# Fitting a nanobody to a bacterial N-acetyltransferase

The surface this nanobody covers on an N-acetyltransferase from an Actinomycetes bacterium consists of several strands, their neighbouring loops and the start of a helix. Every structure and outcome here is computed, and none is measured.

Target: MTQAEQVQHVPERSRFELACTGGPAVLTYVRTGDRVVLDHTLVPAACEGQGLGSALARAALTWASQEGLVVVPQCWFVRGWIERHHGEIALTTA

Starting nanobody: QVQLQESGGGLVQAGGSLRLSCTVSGRTVSYSLLGWFRQAAGKGREFVAAMFWRYDIEYHTDSVKGRFTISKDSAKNTMYLQMNSLKPEDTAVYYCAHSSASSSSVSEAFFINWGQGTQVTVSS

Predicted starting complex, target first:
């Protein structure tokens, strides 16, 4: 089963979450109009190596694409994810 | 850019409580991960608790779960660590720390600005 299907988008708190021992793995963002800055990705040590960061990035970028947002990948993990998965999601980036 | 100052340490009997404060000055910390670490004599620094300032997301190490609570007062630019049910093994210098990394974990390596520390001593 893909972990992307377990990612929760919590728009009222501007983040995507996955459950993890000791606190959630998260990807946070700041949305201003049609722009979204993906600013942090945190995966707790207990959950490293399980693909949670990738699942969060995929969920956030898929959402941004569906919403027609301009993505600012301020988070280095998300920037790397976009490059490694070139062409998988139609994105406008800034 | 970010400066951190801890206060509130001291001597307390086992079972007691203390509240540590970390006053943050310099640039805004709205998009920052702030944390508490501690270092017992002869040991490395270990993670205690952390929070994202803007997002109110909290992290704790297992050994303090249910006993320590991290919080903030945005008007005072202050982060707190409420320590209850203290044990002698909680004796350490406690540091607050700041991470500006956009991709992180709660490990010491991701925190770049540190306070000078405040001593907590728990007597049996």
């Amino acid at each position: 089963m893909t972990q992307a299907e377990q990612v929760q988008h919590v728009p009222e708190r501007s983040r995507f979450e996955l459950a993890c021992t000791g606190g959630p793995a998260v990807l946070t963002y700041v949305r201003t109009g049609d722009r979204v800055v993906l600013d942090h990705t945190l995966v707790p040590a207990a959950c490293e190596g399980q693909g949670l960061g990738s699942a969060l990035a995929r969920a956030a970028l898929t959402w941004a694409s569906q919403e027609g947002l301009v993505v600012v990948p301020q988070c280095w993990f998300v920037r790397g994810w976009i490059e490694r998965h070139h062409g998988e999601i139609a994105l406008t980036t800034a | 850019q970010v400066q951190l100052q801890e206060s509130g340490g001291g001597l307390v009997q086992a079972g007691g409580s203390l509240r540590l404060s970390c006053t943050v000055s310099g640039r805004t910390v709205s998009y920052s991960l702030l944390g508490w670490f501690r270092q017992a004599a002869g040991k490395g620094r270990e993670f205690v608790a952390a929070m994202f300032w803007r997002y109110d997301i909290e992290y704790h190490t297992d050994s303090v779960k249910g006993r320590f609570t991290i919080s903030k007062d945005s008007a005072k630019n202050t982060m707190y660590l409420q320590m209850n049910s203290l044990k002698p093994e909680d004796t350490a210098v406690y540091y607050c720390a700041h991470s500006s990394a956009s991709s992180s974990s709660v490990s010491e390596a991701f925190f770049i600005n540190w306070g000078q520390g405040t001593q907590v001593t728990v007597s049996s």

Numbering is sequential along each chain, not by antibody convention. Changes are always in the binder, and each variant is compared with the template, the best design so far.

## 1. F52W

Problem: Is F52W predicted to favour binding?

Solution: No, it is unfavourable. In CDR2, F52 rests against target H40 and L42. Tryptophan yields no reliable pose, suggesting that its larger ring fits poorly.

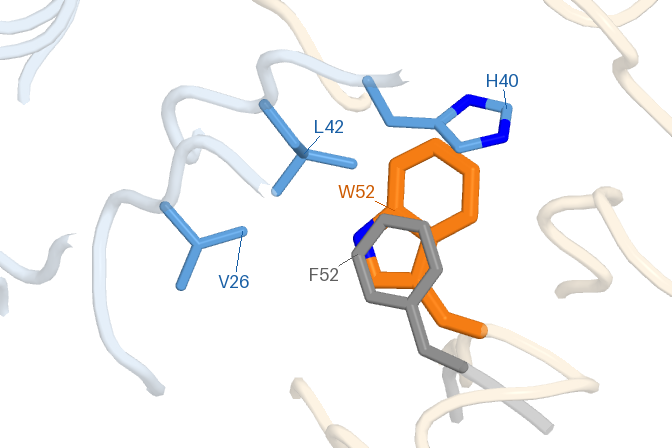
F52W near target V26, H40 and L42, with the old side chain gray, the new one orange and target residues blue. Only one of the repeated predictions is pictured each time, with dashes for its possible hydrogen bonds; only those that persist from model to model count as bonds in the text.

## 2. Y55N and A101V

Problem: Does Y55N with A101V improve predicted binding?

Solution: No, it is a regression. Y55 in CDR2 lies against target T28 and hydrogen-bonds to R15, Y29 and D39, while the backbone of A101 in CDR3 bonds to target H40. The variant has no dependable pose, and either change could be responsible.

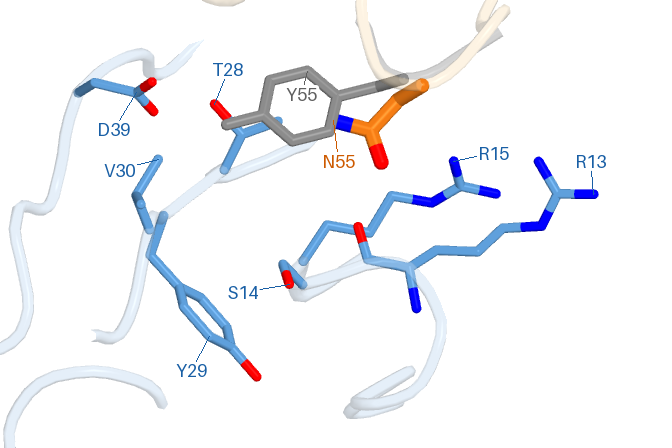
Y55N near target R15, T28, Y29 and D39.

## 3. Y55L

Problem: Classify predicted binding after Y55L as increased, decreased or unchanged.

Solution: Decreased. The model cannot place this binder confidently. Like asparagine, leucine lacks tyrosine's ring and distant hydroxyl, which probably let it both cover target T28 and reach polar partners.

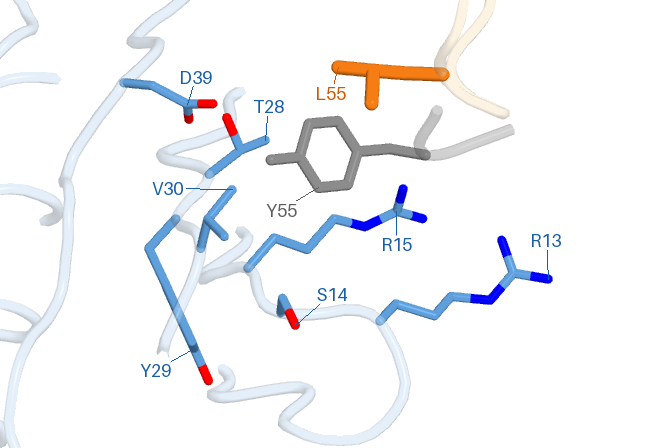
Y55L near target T28, Y29 and D39.

## 4. F52L

Problem: Would F52L be expected to favour binding?

Solution: Yes, it is favourable and joins the template. Leucine keeps the contact with target H40 but loses L42. Binder S105 gains a hydrogen bond to target E48, while Y55 loses its bond to target R15. A smaller hydrophobic side chain may let the binder settle more comfortably.

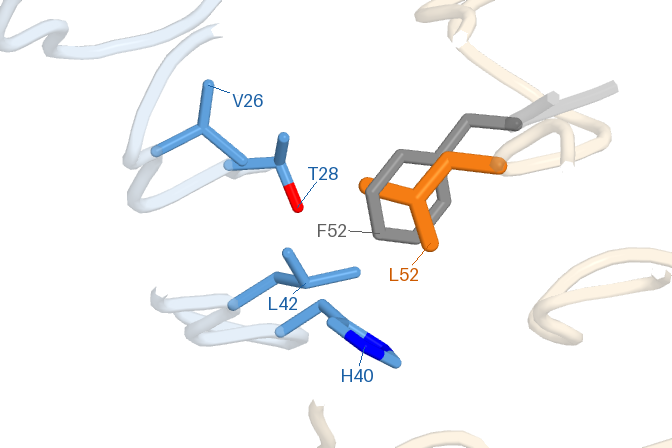
F52L near target H40 and L42.

## 5. L33V and S104G

Problem: Is L33V with S104G a predicted improvement?

Solution: Yes, a large one, and both changes are kept. In CDR1, valine touches target L42 as leucine did. In CDR3, glycine gives up serine's hydrogen bond to target H40 but pairs its backbone with both T41 and V43, rather than T41 alone.

Binder V106 also pairs with target V43, and Y31 and S103 gain packing, although Y59 leaves target L42 and A101 loses its bond to H40. Closer backbone pairing may explain the gain, but neither change is tested alone.

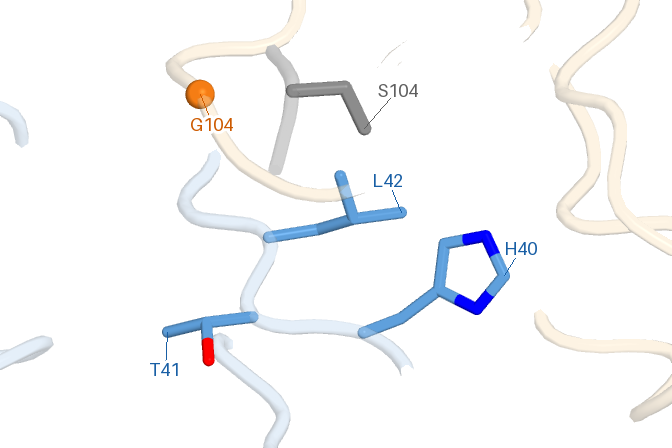
S104G near target H40, T41 and L42.

## 6. F110Y

Problem: Does F110Y increase, decrease or preserve computed binding?

Solution: It decreases it. Either ring at this CDR3 position contacts target L42, so the contacts do not explain the loss. The added hydroxyl may suit these nonpolar surroundings poorly.

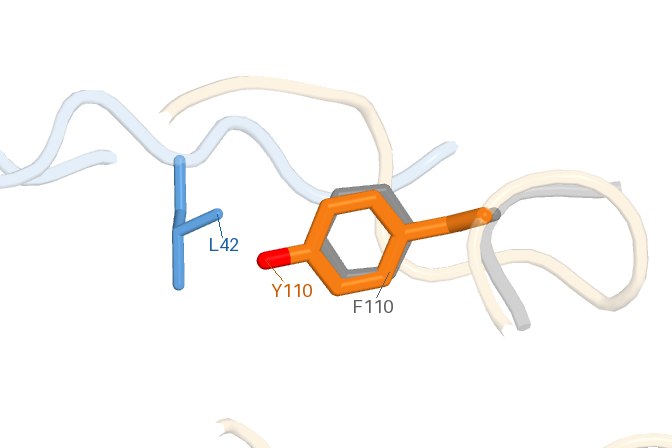
F110Y beside target L42.

## 7. Y59F

Problem: Is Y59F favourable for predicted binding?

Solution: It is neutral, and the template stands. Y59 in CDR2 covers target G23, P24 and P44 and hydrogen-bonds to the P24 backbone. Phenylalanine lies against L42 and P44 instead, so the hydroxyl appears dispensable when a ring remains.

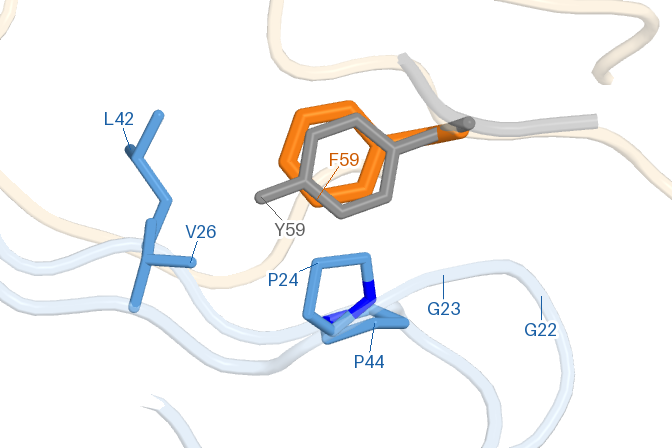
Y59F near target G23, P24, L42 and P44.

## 8. V29L and V106T

Problem: Do V29L and V106T together improve modelled binding?

Solution: No, they set it back. Position 29 in CDR1 has no lasting target contact with either residue. T106 trades backbone pairing with target V43 for a bond to the A45 backbone. Binder Y59 gains target L42, but Y31 loses H40 and Y55 loses Y29. The interface seems to shift, though which change drives this is unresolved.

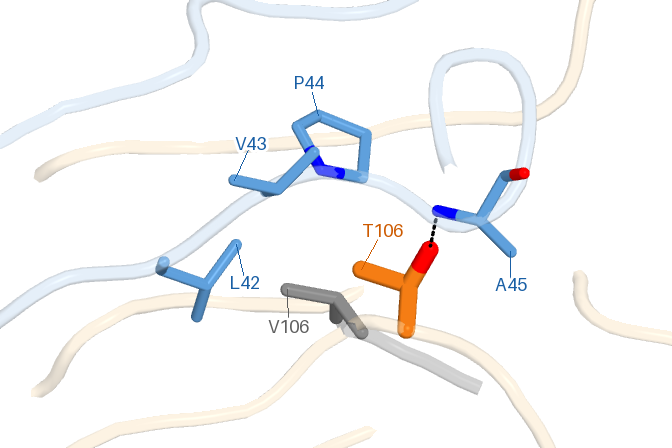
V106T near target V43, P44 and A45.

## 9. Y59D

Problem: Classify the predicted effect of Y59D on binding.

Solution: Greatly decreased, with no trustworthy pose. Aspartate replaces the ring covering target G23, P24 and P44 with a short, charged group. Since phenylalanine is tolerated, this patch probably needs nonpolar cover.

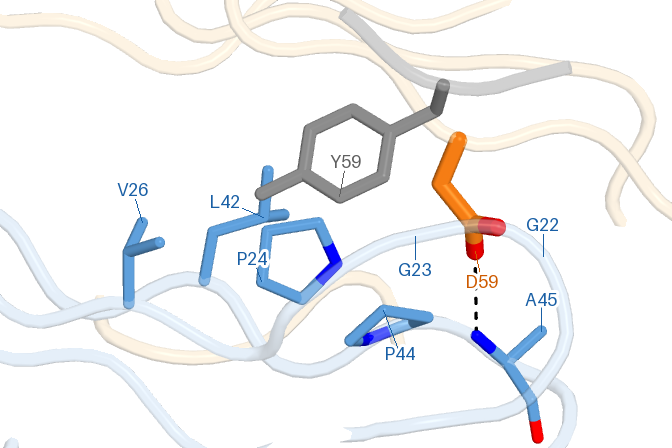
Y59D near target G23, P24 and P44.

## 10. S99T and A101S

Problem: Are S99T and A101S expected to favour binding?

Solution: They are neither favourable nor harmful, and are not kept. In CDR3, position 99 has no persistent target contact before or after. A101 only grazes target H40, whereas S101 hydrogen-bonds to W76, and binder S103 gains a bond to the T41 backbone. These bonds may merely replace bonds to water.

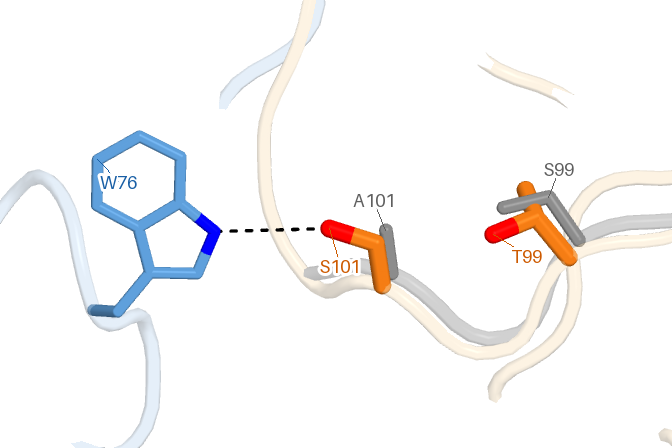
A101S and S99T, with target W76.

## 11. G104S and S105K

Problem: Does G104S with S105K improve predicted binding?

Solution: No, it is a large regression. S104 still pairs with target T41 and V43. K105 touches target E48 but loses serine's hydrogen bond, despite the opposite charges. Binder S102 gains a bond to target Q74, while S103, V106 and F110 lose contacts with T41, V43 and L42 respectively. CDR3 seems to loosen, and either change may contribute.

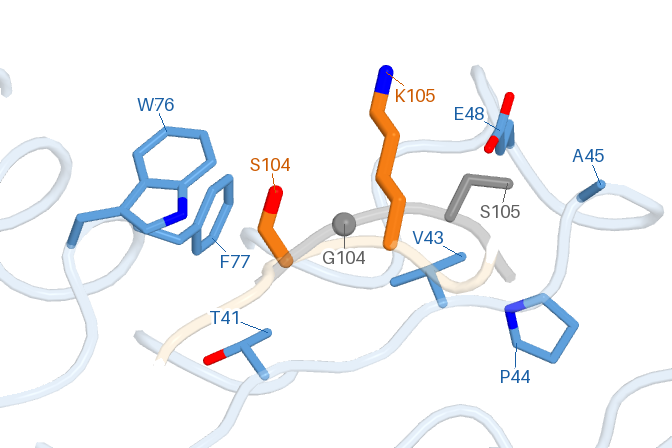
G104S and S105K near target T41, V43 and E48.

## 12. L52R

Problem: Is computed binding increased, decreased or unchanged by L52R?

Solution: Sharply decreased. The template's L52 now touches both target H40 and L42, whereas arginine gives no credible pose. Its length and charge probably suit this snug site poorly.

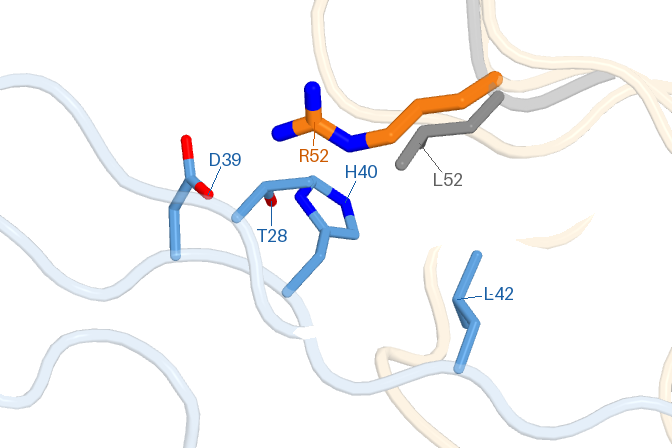
L52R laid onto the earlier design's pose, near target D39, H40 and L42.

## 13. G104A

Problem: Is G104A a favourable change for predicted binding?

Solution: No, it is strongly unfavourable. Alanine retains the backbone bonds to target T41 and V43, and binder Y59 gains target L42. However, V106 loses its pairing with V43 and F110 leaves L42. Even a methyl group appears to disturb the loop's fit.

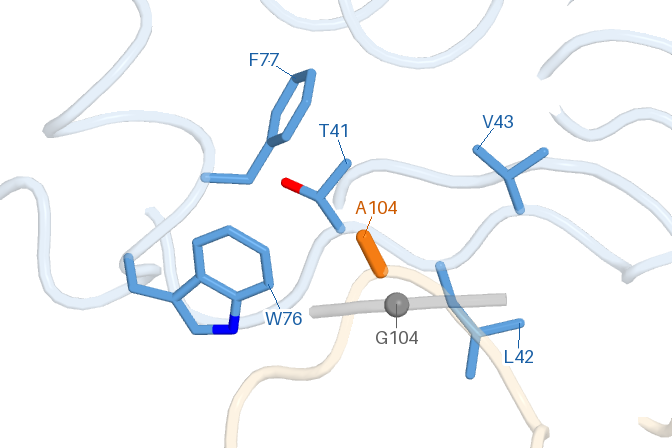
G104A near target T41, V43, W76 and F77.

## 14. Y31D

Problem: Does Y31D represent an improvement in modelled binding?

Solution: Yes, and it enters the template. In CDR1, Y31 lies against target D39 and H40 and bonds to H40 through its backbone. Aspartate keeps only that bond. The ring is evidently unnecessary, but the contacts do not explain the gain.

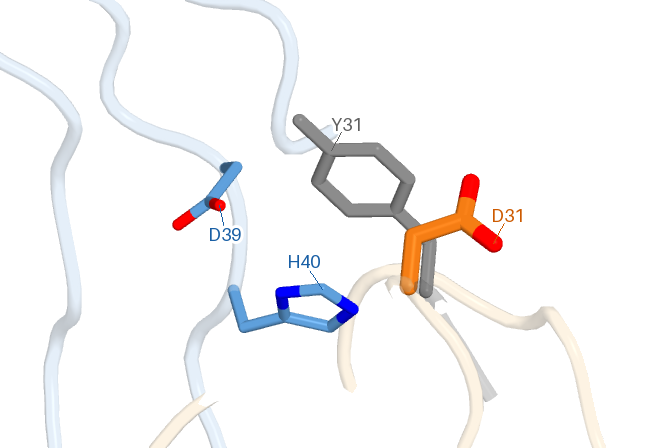
Y31D near target D39 and H40.

## 15. D31Y and G104F

Problem: Classify the predicted effect of D31Y with G104F.

Solution: Binding is greatly decreased. In the template, these positions make backbone bonds to target H40, T41 and V43, but the variant has no reliable pose. Restoring Y31 undoes a gain, yet earlier designs dock with it, so crowding by F104 is the likelier reason the pose is lost.

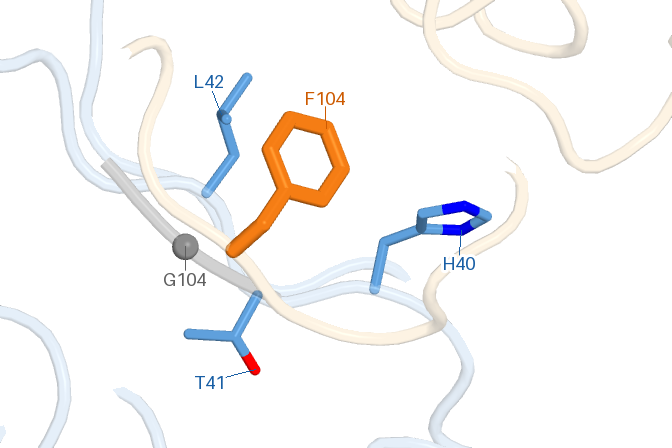
G104F near target H40, T41 and L42.

## 16. I112D

Problem: Should we expect I112D to favour binding?

Solution: It is predicted to be neutral and is not kept. Neither residue at this CDR3 position stays in contact with the target, which probably explains the tolerance.

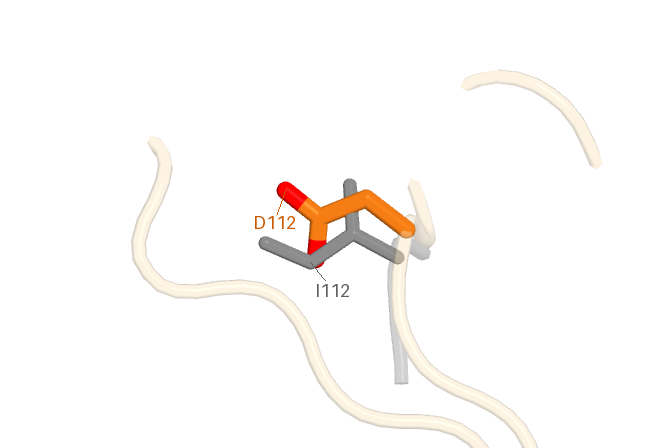
I112D, with no target residue close enough to draw.

## 17. S105E

Problem: Is S105E a predicted improvement?

Solution: No, binding is neither better nor worse, and S105 stays. Glutamate still touches target E48 but replaces a hydrogen bond with a nearby like charge. The contacts leave the lack of a penalty unexplained, though water may screen the repulsion.

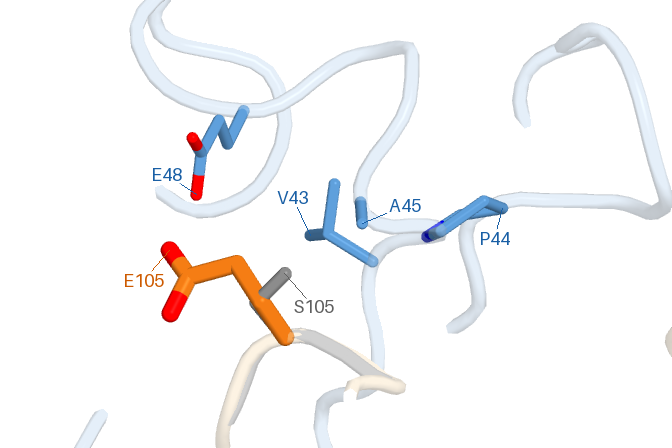
S105E near target V43 and E48.

## 18. G104Y

Problem: Does G104Y increase, decrease or preserve predicted binding?

Solution: It decreases it greatly. Tyrosine presses against target T41, V43, W76 and F77, but keeps backbone pairing only with V43. Binder S102 loses target T41 and C75, and L52 loses L42. New contacts from binder Y59, A101 and S102 do not compensate. The ring seems to win its packing by displacing the loop.

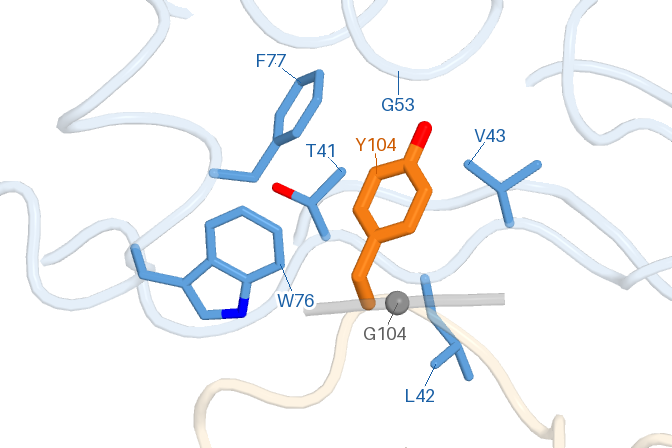
G104Y near target T41, V43, W76 and F77.

## What the target wants

The best design carries Y31D, L33V, F52L and S104G. Its predicted binding is far better than the starting nanobody's, and its interface is modelled with confidence.

Final nanobody: QVQLQESGGGLVQAGGSLRLSCTVSGRTVSDSVLGWFRQAAGKGREFVAAMLWRYDIEYHTDSVKGRFTISKDSAKNTMYLQMNSLKPEDTAVYYCAHSSASSGSVSEAFFINWGQGTQVTVSS

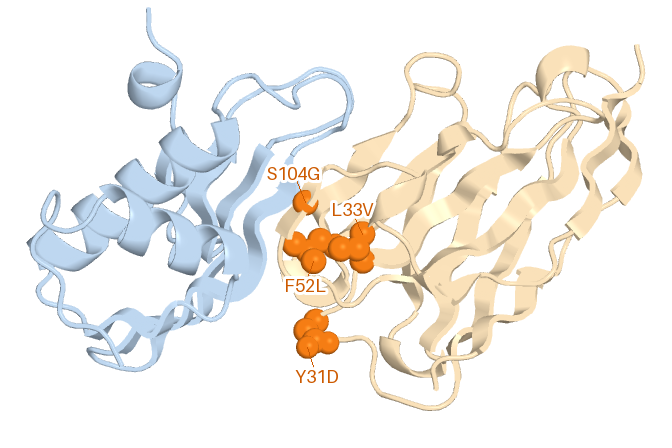
The final complex, with the target pale blue, the binder pale orange and side chains that differ from the start as orange spheres.

The predictions favour a CDR3 whose backbone pairs with target T41 and V43 through S102, G104 and V106. Position 104 does best as glycine, since every variant adding a side chain there fares much worse.

Around target L42, they favour hydrophobic residues: V33, the compact L52, and phenylalanine rather than tyrosine at 110. In CDR2, they favour Y55 against target T28, Y29 and D39, and either tyrosine or phenylalanine at 59 against P44. Binder I57 and H60 also make contact but are untested. Position 31 does better with aspartate than tyrosine, while 105 and 112 tolerate an acidic residue.

The modelled results argue against tryptophan or arginine at 52, leucine at 55, aspartate at 59, and any extra packing that costs CDR3 its backbone pairing.